The target, a CAP domain-containing protein from Myxococcota: MNRHRSTGYMCASGPKMSVPPLTMDPAARVAARCHSQDMAENDFFSHTGSDGSSFSTRMRRAGYSGSPRNENIAAGNAGGVASTGQWMGSSTGHCDAVMASGNSDVGIGYFRLSGTRWTHYWTAVFGR

The starting design, a 72-residue minibinder: MSRFSPDDRRVIEAIRRELEGNPEAERAFARALAEIERSSYPPATIHLLLLMLLAMVEDGDFEGLRAFRRRR

In silico complex, binder last:
Amino acid sequence: MNRHRSTGYMCASGPKMSVPPLTMDPAARVAARCHSQDMAENDFFSHTGSDGSSFSTRMRRAGYSGSPRNENIAAGNAGGVASTGQWMGSSTGHCDAVMASGNSDVGIGYFRLSGTRWTHYWTAVFGR
Amino acid sequence: MSRFSPDDRRVIEAIRRELEGNPEAERAFARALAEIERSSYPPATIHLLLLMLLAMVEDGDFEGLRAFRRRR
């Protein structure tokens, strides 16, 4: 009973079971970092790339061999704890992506560019 | 006792290798680990945080490592 709750997490969509750790995938990491760079250099904050690309397209172009599943983005915080907190408290499915049992791969990208609206840009892409 | 799994410890060691010879960055990483260990984050979130730290360190951005501590 309480063991499940002590190892899980409560997302806005409901309780989540504990899940295996994610493995950083080099191709996914490239896709994530390039998207953070795109958002910074072109001063926007969106899942849609400046060229109209989706996270799935970006992951595949980077050479990711698995199946793209989710993307989380955050801006304004240099700290990983603060950015993760934004995702875990979000009602838009970001917490679900972190806790999804179907995800095994992650790519994480950070980009910093002074003078932009947000300065600090984070992207995490998830796959299997 | 430790909140860190074997996979977490492998990431921690990779980070330590990148920081070798930089005492300021090593101290900042030690503070970040202490914050994570005291947290109520689930295991998957802890691993993600460590991977975020590794990404920053591999890119040479130690400012992000210092900002990892909570702002008050």

The site on the target spans helical residues, including Arg29, Arg33, Val81 and Thr84 through Met88; strand residues, including Ile108, Tyr110, Arg112 and Trp122; and loops around Pro21 and Asn77 through Gly80. Every structure and every effect on binding here is computed, and none is measured. All mutations are in the binder, and each mutant is compared with the parent sequence, the best design up to that point.

The starting design cannot be placed reliably on the target, so its residues have no known partners. Two mutations in its third helix come first: proline 43 to lysine and alanine 55 to lysine. Which is predicted to bind more tightly, mutant or parent?

The parent sequence. The mutant has no dependable placement either, so contacts cannot explain the loss or assign it to one lysine.

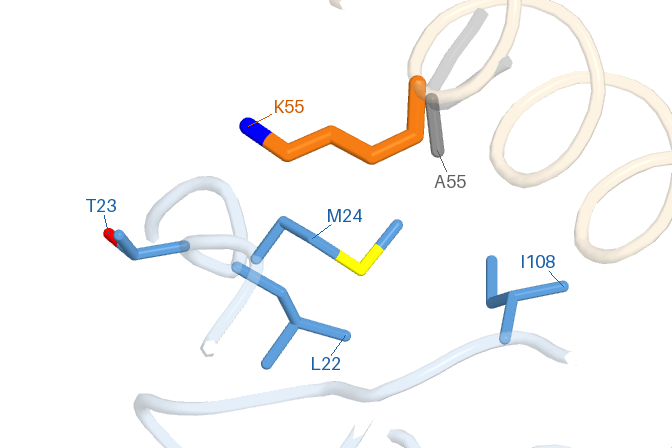
Alanine 55 to lysine near target Leu22, Met24 and Ile108, with the old binder overlaid on the new pose, the old side chain gray, the new one orange and target residues blue. Each close-up shows one of several predicted models, with close polar atoms joined by dashes; the text goes by what most predictions agree on, which may be fewer bonds.

How would phenylalanine 68 to threonine, at a fourth-helix position with no known partner, change engagement with the target?

Predicted engagement stays about the same, and the parent is retained. The small, polar threonine makes no lasting contact with the target.

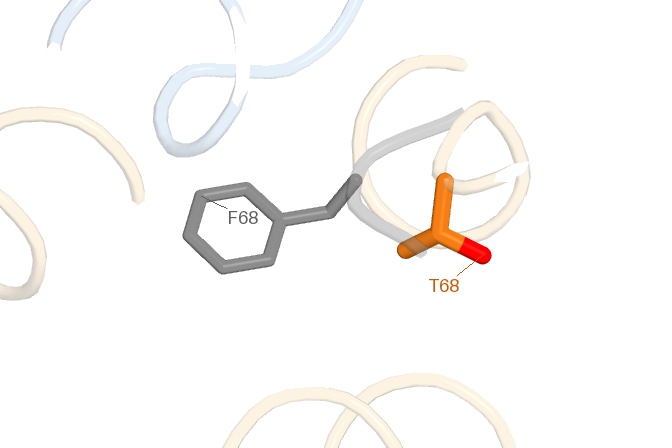
Phenylalanine 68 to threonine, with the old binder overlaid on the new pose and no target residue near enough to draw.

Leu49 and Leu51, in the binder's third helix, have no established contacts. Do leucine 49 to asparagine and leucine 51 to valine together make a weaker binder?

Yes, it is predicted to be weaker, and its placement remains uncertain. Both replacements offer less nonpolar surface and favor helices less than leucine does, so either could contribute.

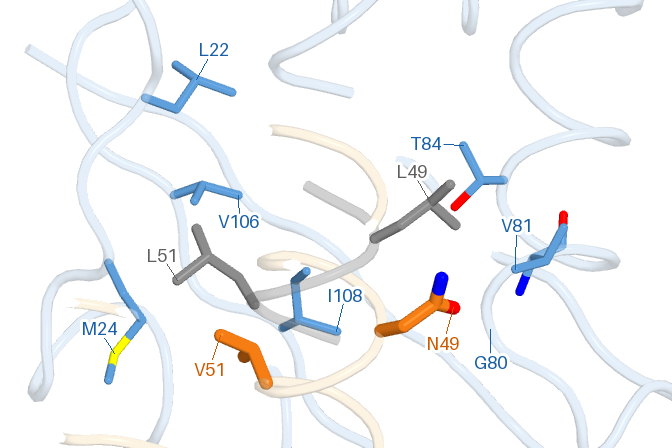
Leucine 49 to asparagine and leucine 51 to valine, with target Met24, Val81, Thr84 and Ile108.

Leucine 48 to arginine alters the same helix, again where no partner is known. Keep or toss?

Toss, since predicted binding worsens. No trustworthy pose emerges, though a charge may sit poorly in this run of hydrophobic residues.

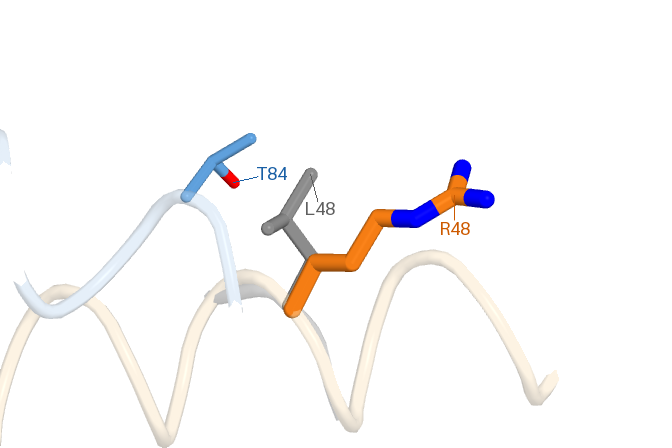
Leucine 48 to arginine near target Thr84, with the old binder overlaid on the new pose.

Are leucine 49 to phenylalanine and methionine 52 to alanine, both without assigned contacts in the parent, tolerated with no loss of affinity?

Yes, predicted affinity is roughly unchanged, and the parent stays. This mutant can be placed: its Phe49 lies against target Gly80, Val81 and Thr84, and its Ala52 against target Ile108. The third helix can thus meet a largely nonpolar patch, with one side chain's growth perhaps offsetting the other's shrinkage.

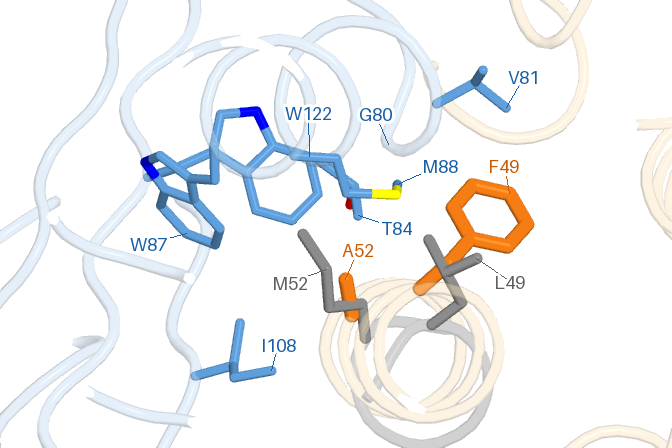
Methionine 52 to alanine and leucine 49 to phenylalanine, with target Val81, Thr84, Ile108 and Trp122.

Alanine 44 to serine adds a hydroxyl early in the third helix, where the parent's contacts are unknown. Which version should bind more tightly?

Neither; they look equivalent in the prediction, so the parent remains. The binder's position on the target is still unresolved.

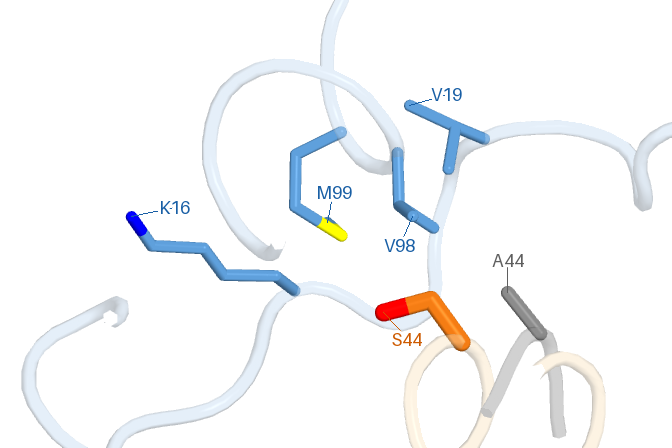
Alanine 44 to serine, with target Lys16, Val19, Val98 and Met99.

How would glutamate 58 to aspartate, combined with phenylalanine 68 to threonine, affect engagement? Neither original residue has a defined partner.

Modelled engagement hardly moves, and the pair is not adopted. Without a reliable pose, this says little about what either position needs in a well-seated binder.

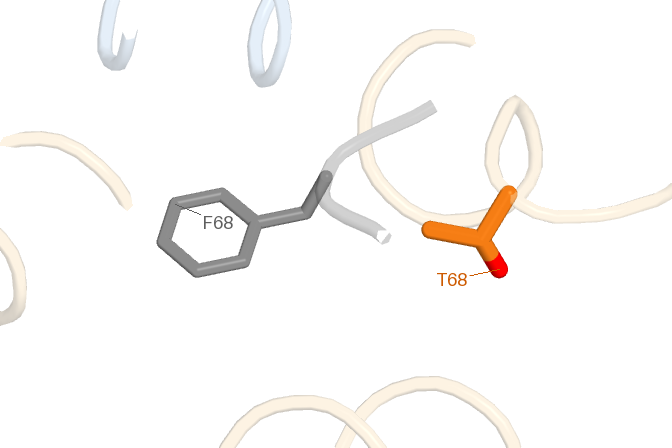
Phenylalanine 68 to threonine in the double mutant, with the old binder overlaid on the new pose and no target residue within drawing range.

Do threonine 45 to tryptophan and aspartate 59 to tryptophan, at third-helix positions whose contacts are undetermined, weaken the binder?

No, computed binding is much the same, and the parent stands. Even with two large aromatic rings added, the binder finds no settled position.

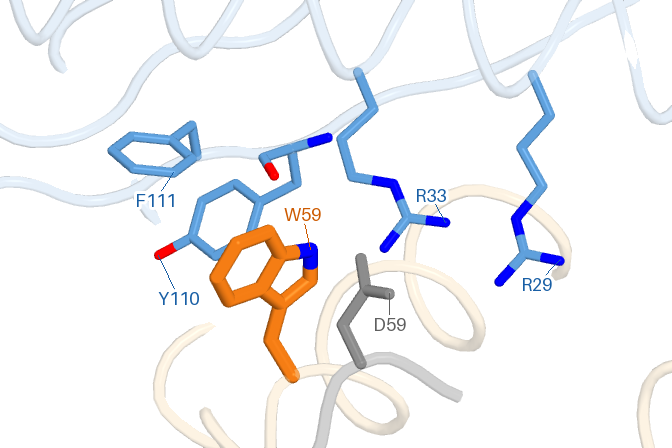
Aspartate 59 to tryptophan, with target Arg29, Arg33, Tyr110 and Phe111.

Leucine 49 to lysine comes with aspartate 61 to histidine, in the loop after the third helix. Neither has known contacts in the parent. Is the pair worth keeping?

No, predicted binding gets worse, and the pose stays uncertain. Both mutants with a polar residue at 49 have lost ground, which hints at a nonpolar preference, but each carries a second mutation.

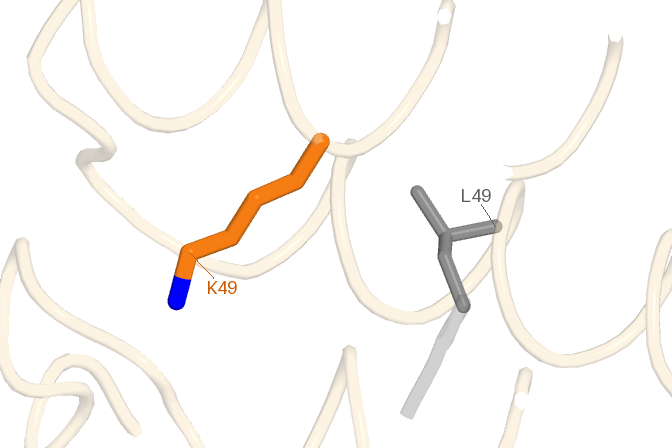
Leucine 49 to lysine, with the old binder overlaid on the new pose and no target residue close enough to show.

Can the binder take alanine 55 to isoleucine and glutamate 63 to valine, also without known partners, and hold its affinity?

No, affinity is predicted to fall. No credible pose explains why, although both new side chains branch close to the backbone, which helices tend to disfavor.

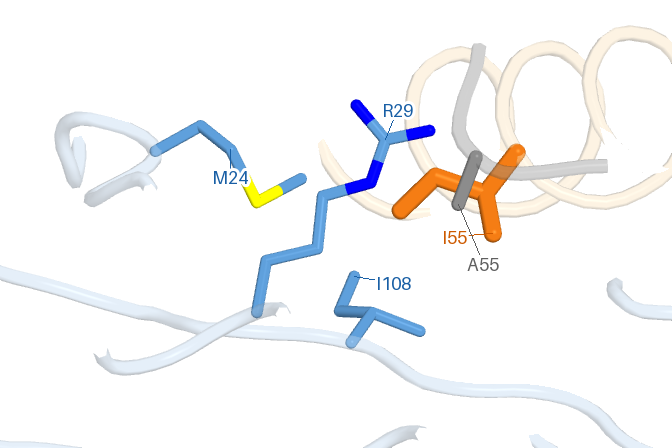
Alanine 55 to isoleucine, with target Met24, Arg29 and Ile108.

Aspartate 61 to glycine removes a side chain of unknown contacts from the loop between the third and fourth helices. Does mutant or parent bind more tightly?

The mutant, by a large predicted margin, and it becomes the parent sequence. The binder now has a defined pose, yet Gly61 makes no consistent contact with the target. The benefit is probably indirect: glycine permits backbone angles that may let the two helices settle onto the site together.

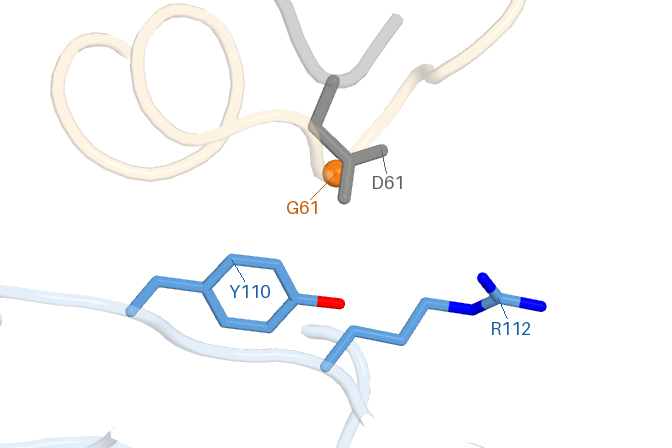
Aspartate 61 to glycine, with target Tyr110 and Arg112.

In this parent, binder Leu49 rests on target Thr84. What would leucine 49 to isoleucine do to engagement?

Very little, by prediction, so it is not carried forward. The pose shifts and Ile49 meets target Met88. Binder Leu48 gains target Val106 while binder Ile36 loses target Val81, apparently an even trade of nonpolar contacts.

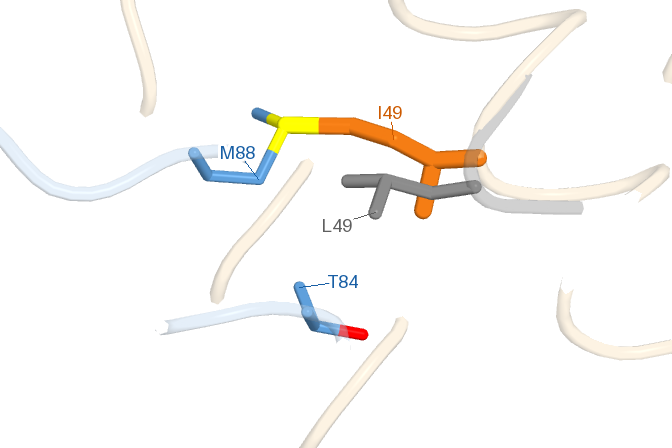
Leucine 49 to isoleucine, with target Thr84 and Met88.

Binder Met56, in the third helix, lies against target Tyr110 and Trp122. Does methionine 56 to alanine make a weaker binder?

No, a far stronger one is predicted, and this is the new parent. Ala56 still touches Trp122. The binder shifts, bringing its Ala67 onto Tyr110, though its Ile36 leaves target Val81. The long methionine may have been propping the fourth helix away from the target's aromatic rings.

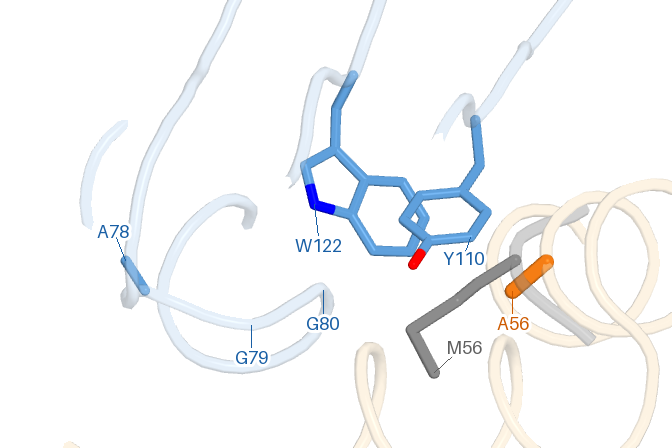
Methionine 56 to alanine, with target Gly79, Tyr110 and Trp122.

Alanine 32 to serine is paired with leucine 49 to isoleucine. Binder Ala32, in the second helix, has no regular target contact, and Leu49 sits on target Thr84. Keep or toss?

Keep: predicted binding improves greatly, and both mutations enter the parent. Ser32 grazes target Val81, and Ile49 settles over target Gly85, whose lack of a side chain leaves room for a branched neighbor. Binder Ile36 regains Val81, and binder Tyr41 now lies on target Ala82 and hydrogen bonds to its backbone.

A closer fit along this target helix is the likely reason. Isoleucine alone was neutral, but in a parent that still had Met56, so neither mutation can be given the credit by itself.

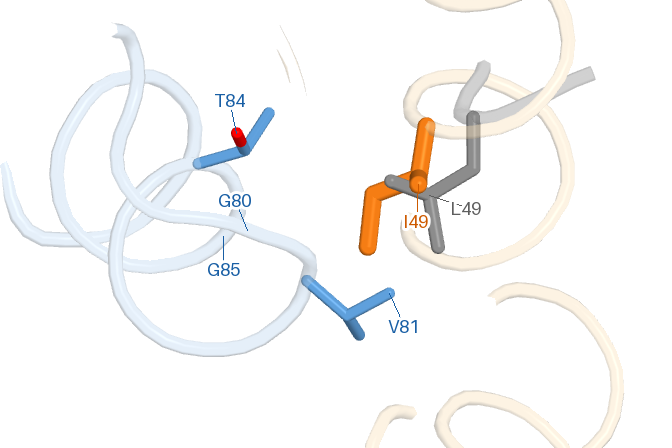
Leucine 49 to isoleucine in the double mutant, with target Val81, Thr84 and Gly85.

Binder Ala44 touches target Val19. Is alanine 44 to asparagine tolerated without loss of affinity?

Yes, with computed affinity about level, so the parent is unchanged. Asn44 leans on target Pro21 instead. Together with the earlier serine, this suggests a position that accepts small polar residues without profiting from them.

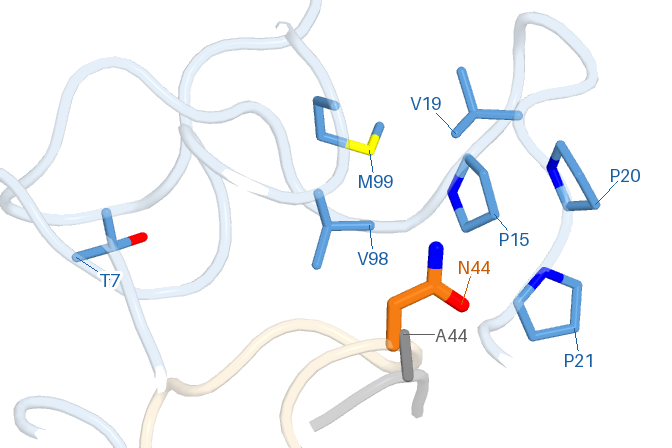
Alanine 44 to asparagine, with target Val19, Pro20 and Pro21.

The binder's terminal Arg72 only brushes target Asn77, Ala78 and Gly79. After arginine 72 to threonine, which sequence binds more tightly?

The parent is predicted to, by a wide margin. Thr72 lies against Asn77, but neighboring binder Arg71 loses its backbone hydrogen bond to that residue. The arginine may help position the tail along this loop, though such light contacts do not fully explain so large a drop.

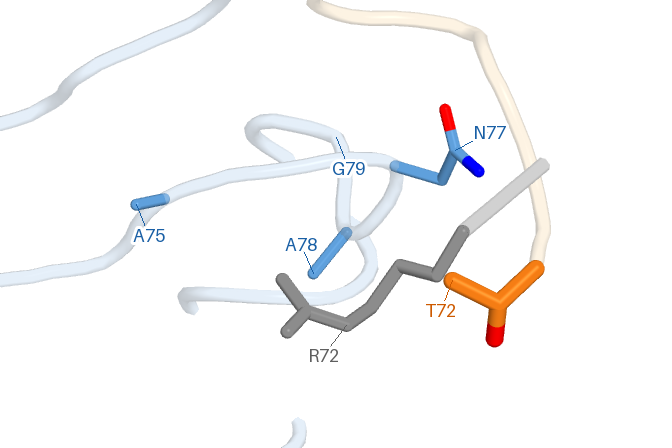
Arginine 72 to threonine, with target Asn77, Ala78 and Gly79.

Binder Gly60, at the end of the third helix, makes only glancing contact with target Tyr110. How would glycine 60 to isoleucine alter engagement?

It sharply weakens predicted engagement and is discarded. Ile60 does press against Tyr110, but the binder shifts. Its Tyr41 gives up target Val81 and Ala82, hydrogen bond included, for Met88, while its Pro42 reaches target Tyr9 and Met99. The added bulk may lever the binder out of place, or disturb a helix end suited to glycine.

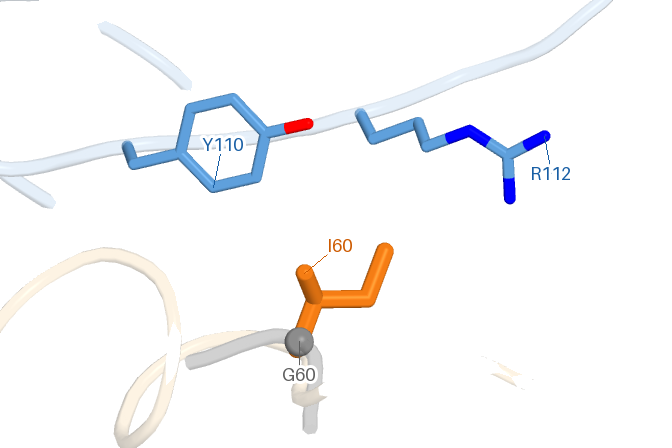
Glycine 60 to isoleucine, with target Tyr110 and Arg112.

Binder Glu58 and Asp59 both form salt bridges with target Arg29. Asp59 also lies against target Arg33 and Tyr110 and hydrogen bonds to the Tyr110 backbone. Do glutamate 58 to aspartate and aspartate 59 to asparagine weaken the binder?

Yes, it is predicted to be far weaker, and the parent stays. Asp58 keeps its salt bridge. Uncharged Asn59 touches and hydrogen bonds to Arg33 but loses Arg29 and Tyr110. The pose shifts, taking binder Ile36 and Tyr41 off target Val81 and breaking the bond from Tyr41 to target Ala82. Losing charge beside two arginines is a plausible cause, although shortening residue 58 may contribute.

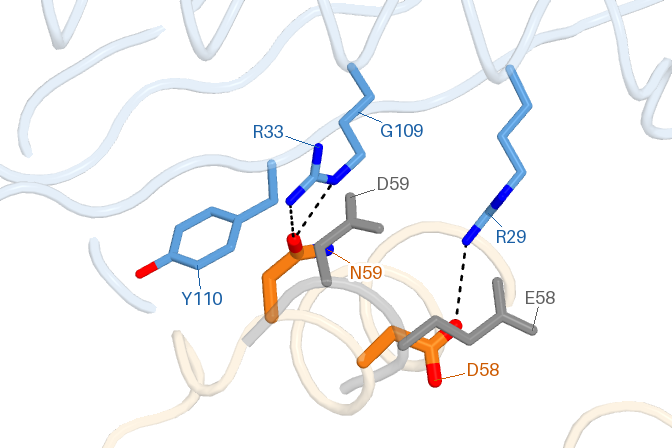
Aspartate 59 to asparagine and glutamate 58 to aspartate, with target Arg29, Arg33 and Tyr110.

Aspartate 59 to proline replaces that same partner of target Arg29, Arg33 and Tyr110, this time alone. Keep or toss?

Toss; predicted binding is much worse, and the binder can no longer be placed with confidence. Proline removes the charge and may also distort the helix. Tryptophan here, in a double mutant, made little difference earlier, presumably because that parent had no settled interface to lose.

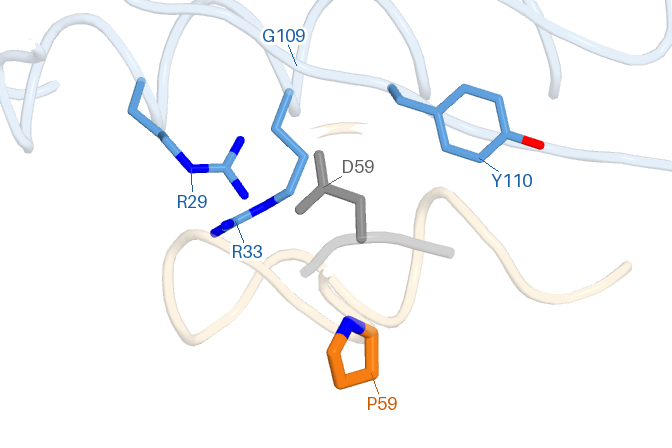
Aspartate 59 to proline, with the mutant overlaid on the parent's pose beside target Arg29, Arg33 and Tyr110.

The best design overall carries aspartate 61 to glycine, methionine 56 to alanine, alanine 32 to serine and leucine 49 to isoleucine. It has a confidently modelled interface and is predicted to bind far better than the start.

Its sequence: MSRFSPDDRRVIEAIRRELEGNPEAERAFARSLAEIERSSYPPATIHLILLMLLAAVEDGGFEGLRAFRRRR

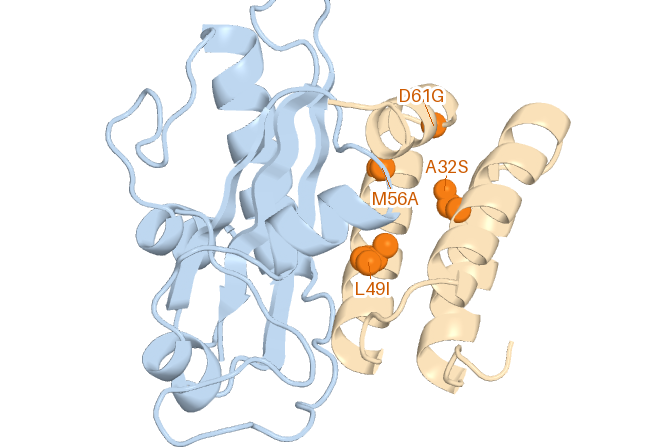
The whole final complex, with the target pale blue, the binder pale orange and side chains that differ from the start as orange spheres.

So what does this target want from a binder?

The predictions favor a helix with a closely fitted nonpolar face. Binder Met52 sits centrally, against target Thr84, Trp87, Met88, Ile108 and Trp122. Around it, binder Leu48 covers target Met88 and Val106, Ile49 covers Gly85, and Leu51 covers Met24. Small residues suit positions 55 and 56, where alanines meet target Ile108 and Trp122, and glycine is favored at 60 and 61.

Beside this core, the models favor acidic side chains facing the target's arginines: binder Glu58 and Asp59 at Arg29, and Glu63 at Arg112. On another side, binder Ile36 and Tyr41 cover target Val81, with the tyrosine also bonded to the Ala82 backbone. Binder Ala67 lies on target Tyr110, His120 and Trp122, and binder Phe68 on Gly80, Val81 and Thr84. The backbones of those two residues, Arg70 and Arg71 hydrogen bond along the target's loop from Asn77 to Gly80. Many of these roles are read from the final model, without a mutant to isolate them.

The predictions argue against arginine at 48, bulk at 56 or 60, loss of the acid at 59 in a seated binder, and threonine in place of the terminal arginine. More tentatively, they disfavor polar residues at 49 and larger ones at 55. Two of the large predicted gains come from making a side chain smaller, so leaving the binder room to settle appears to matter as much as adding contacts.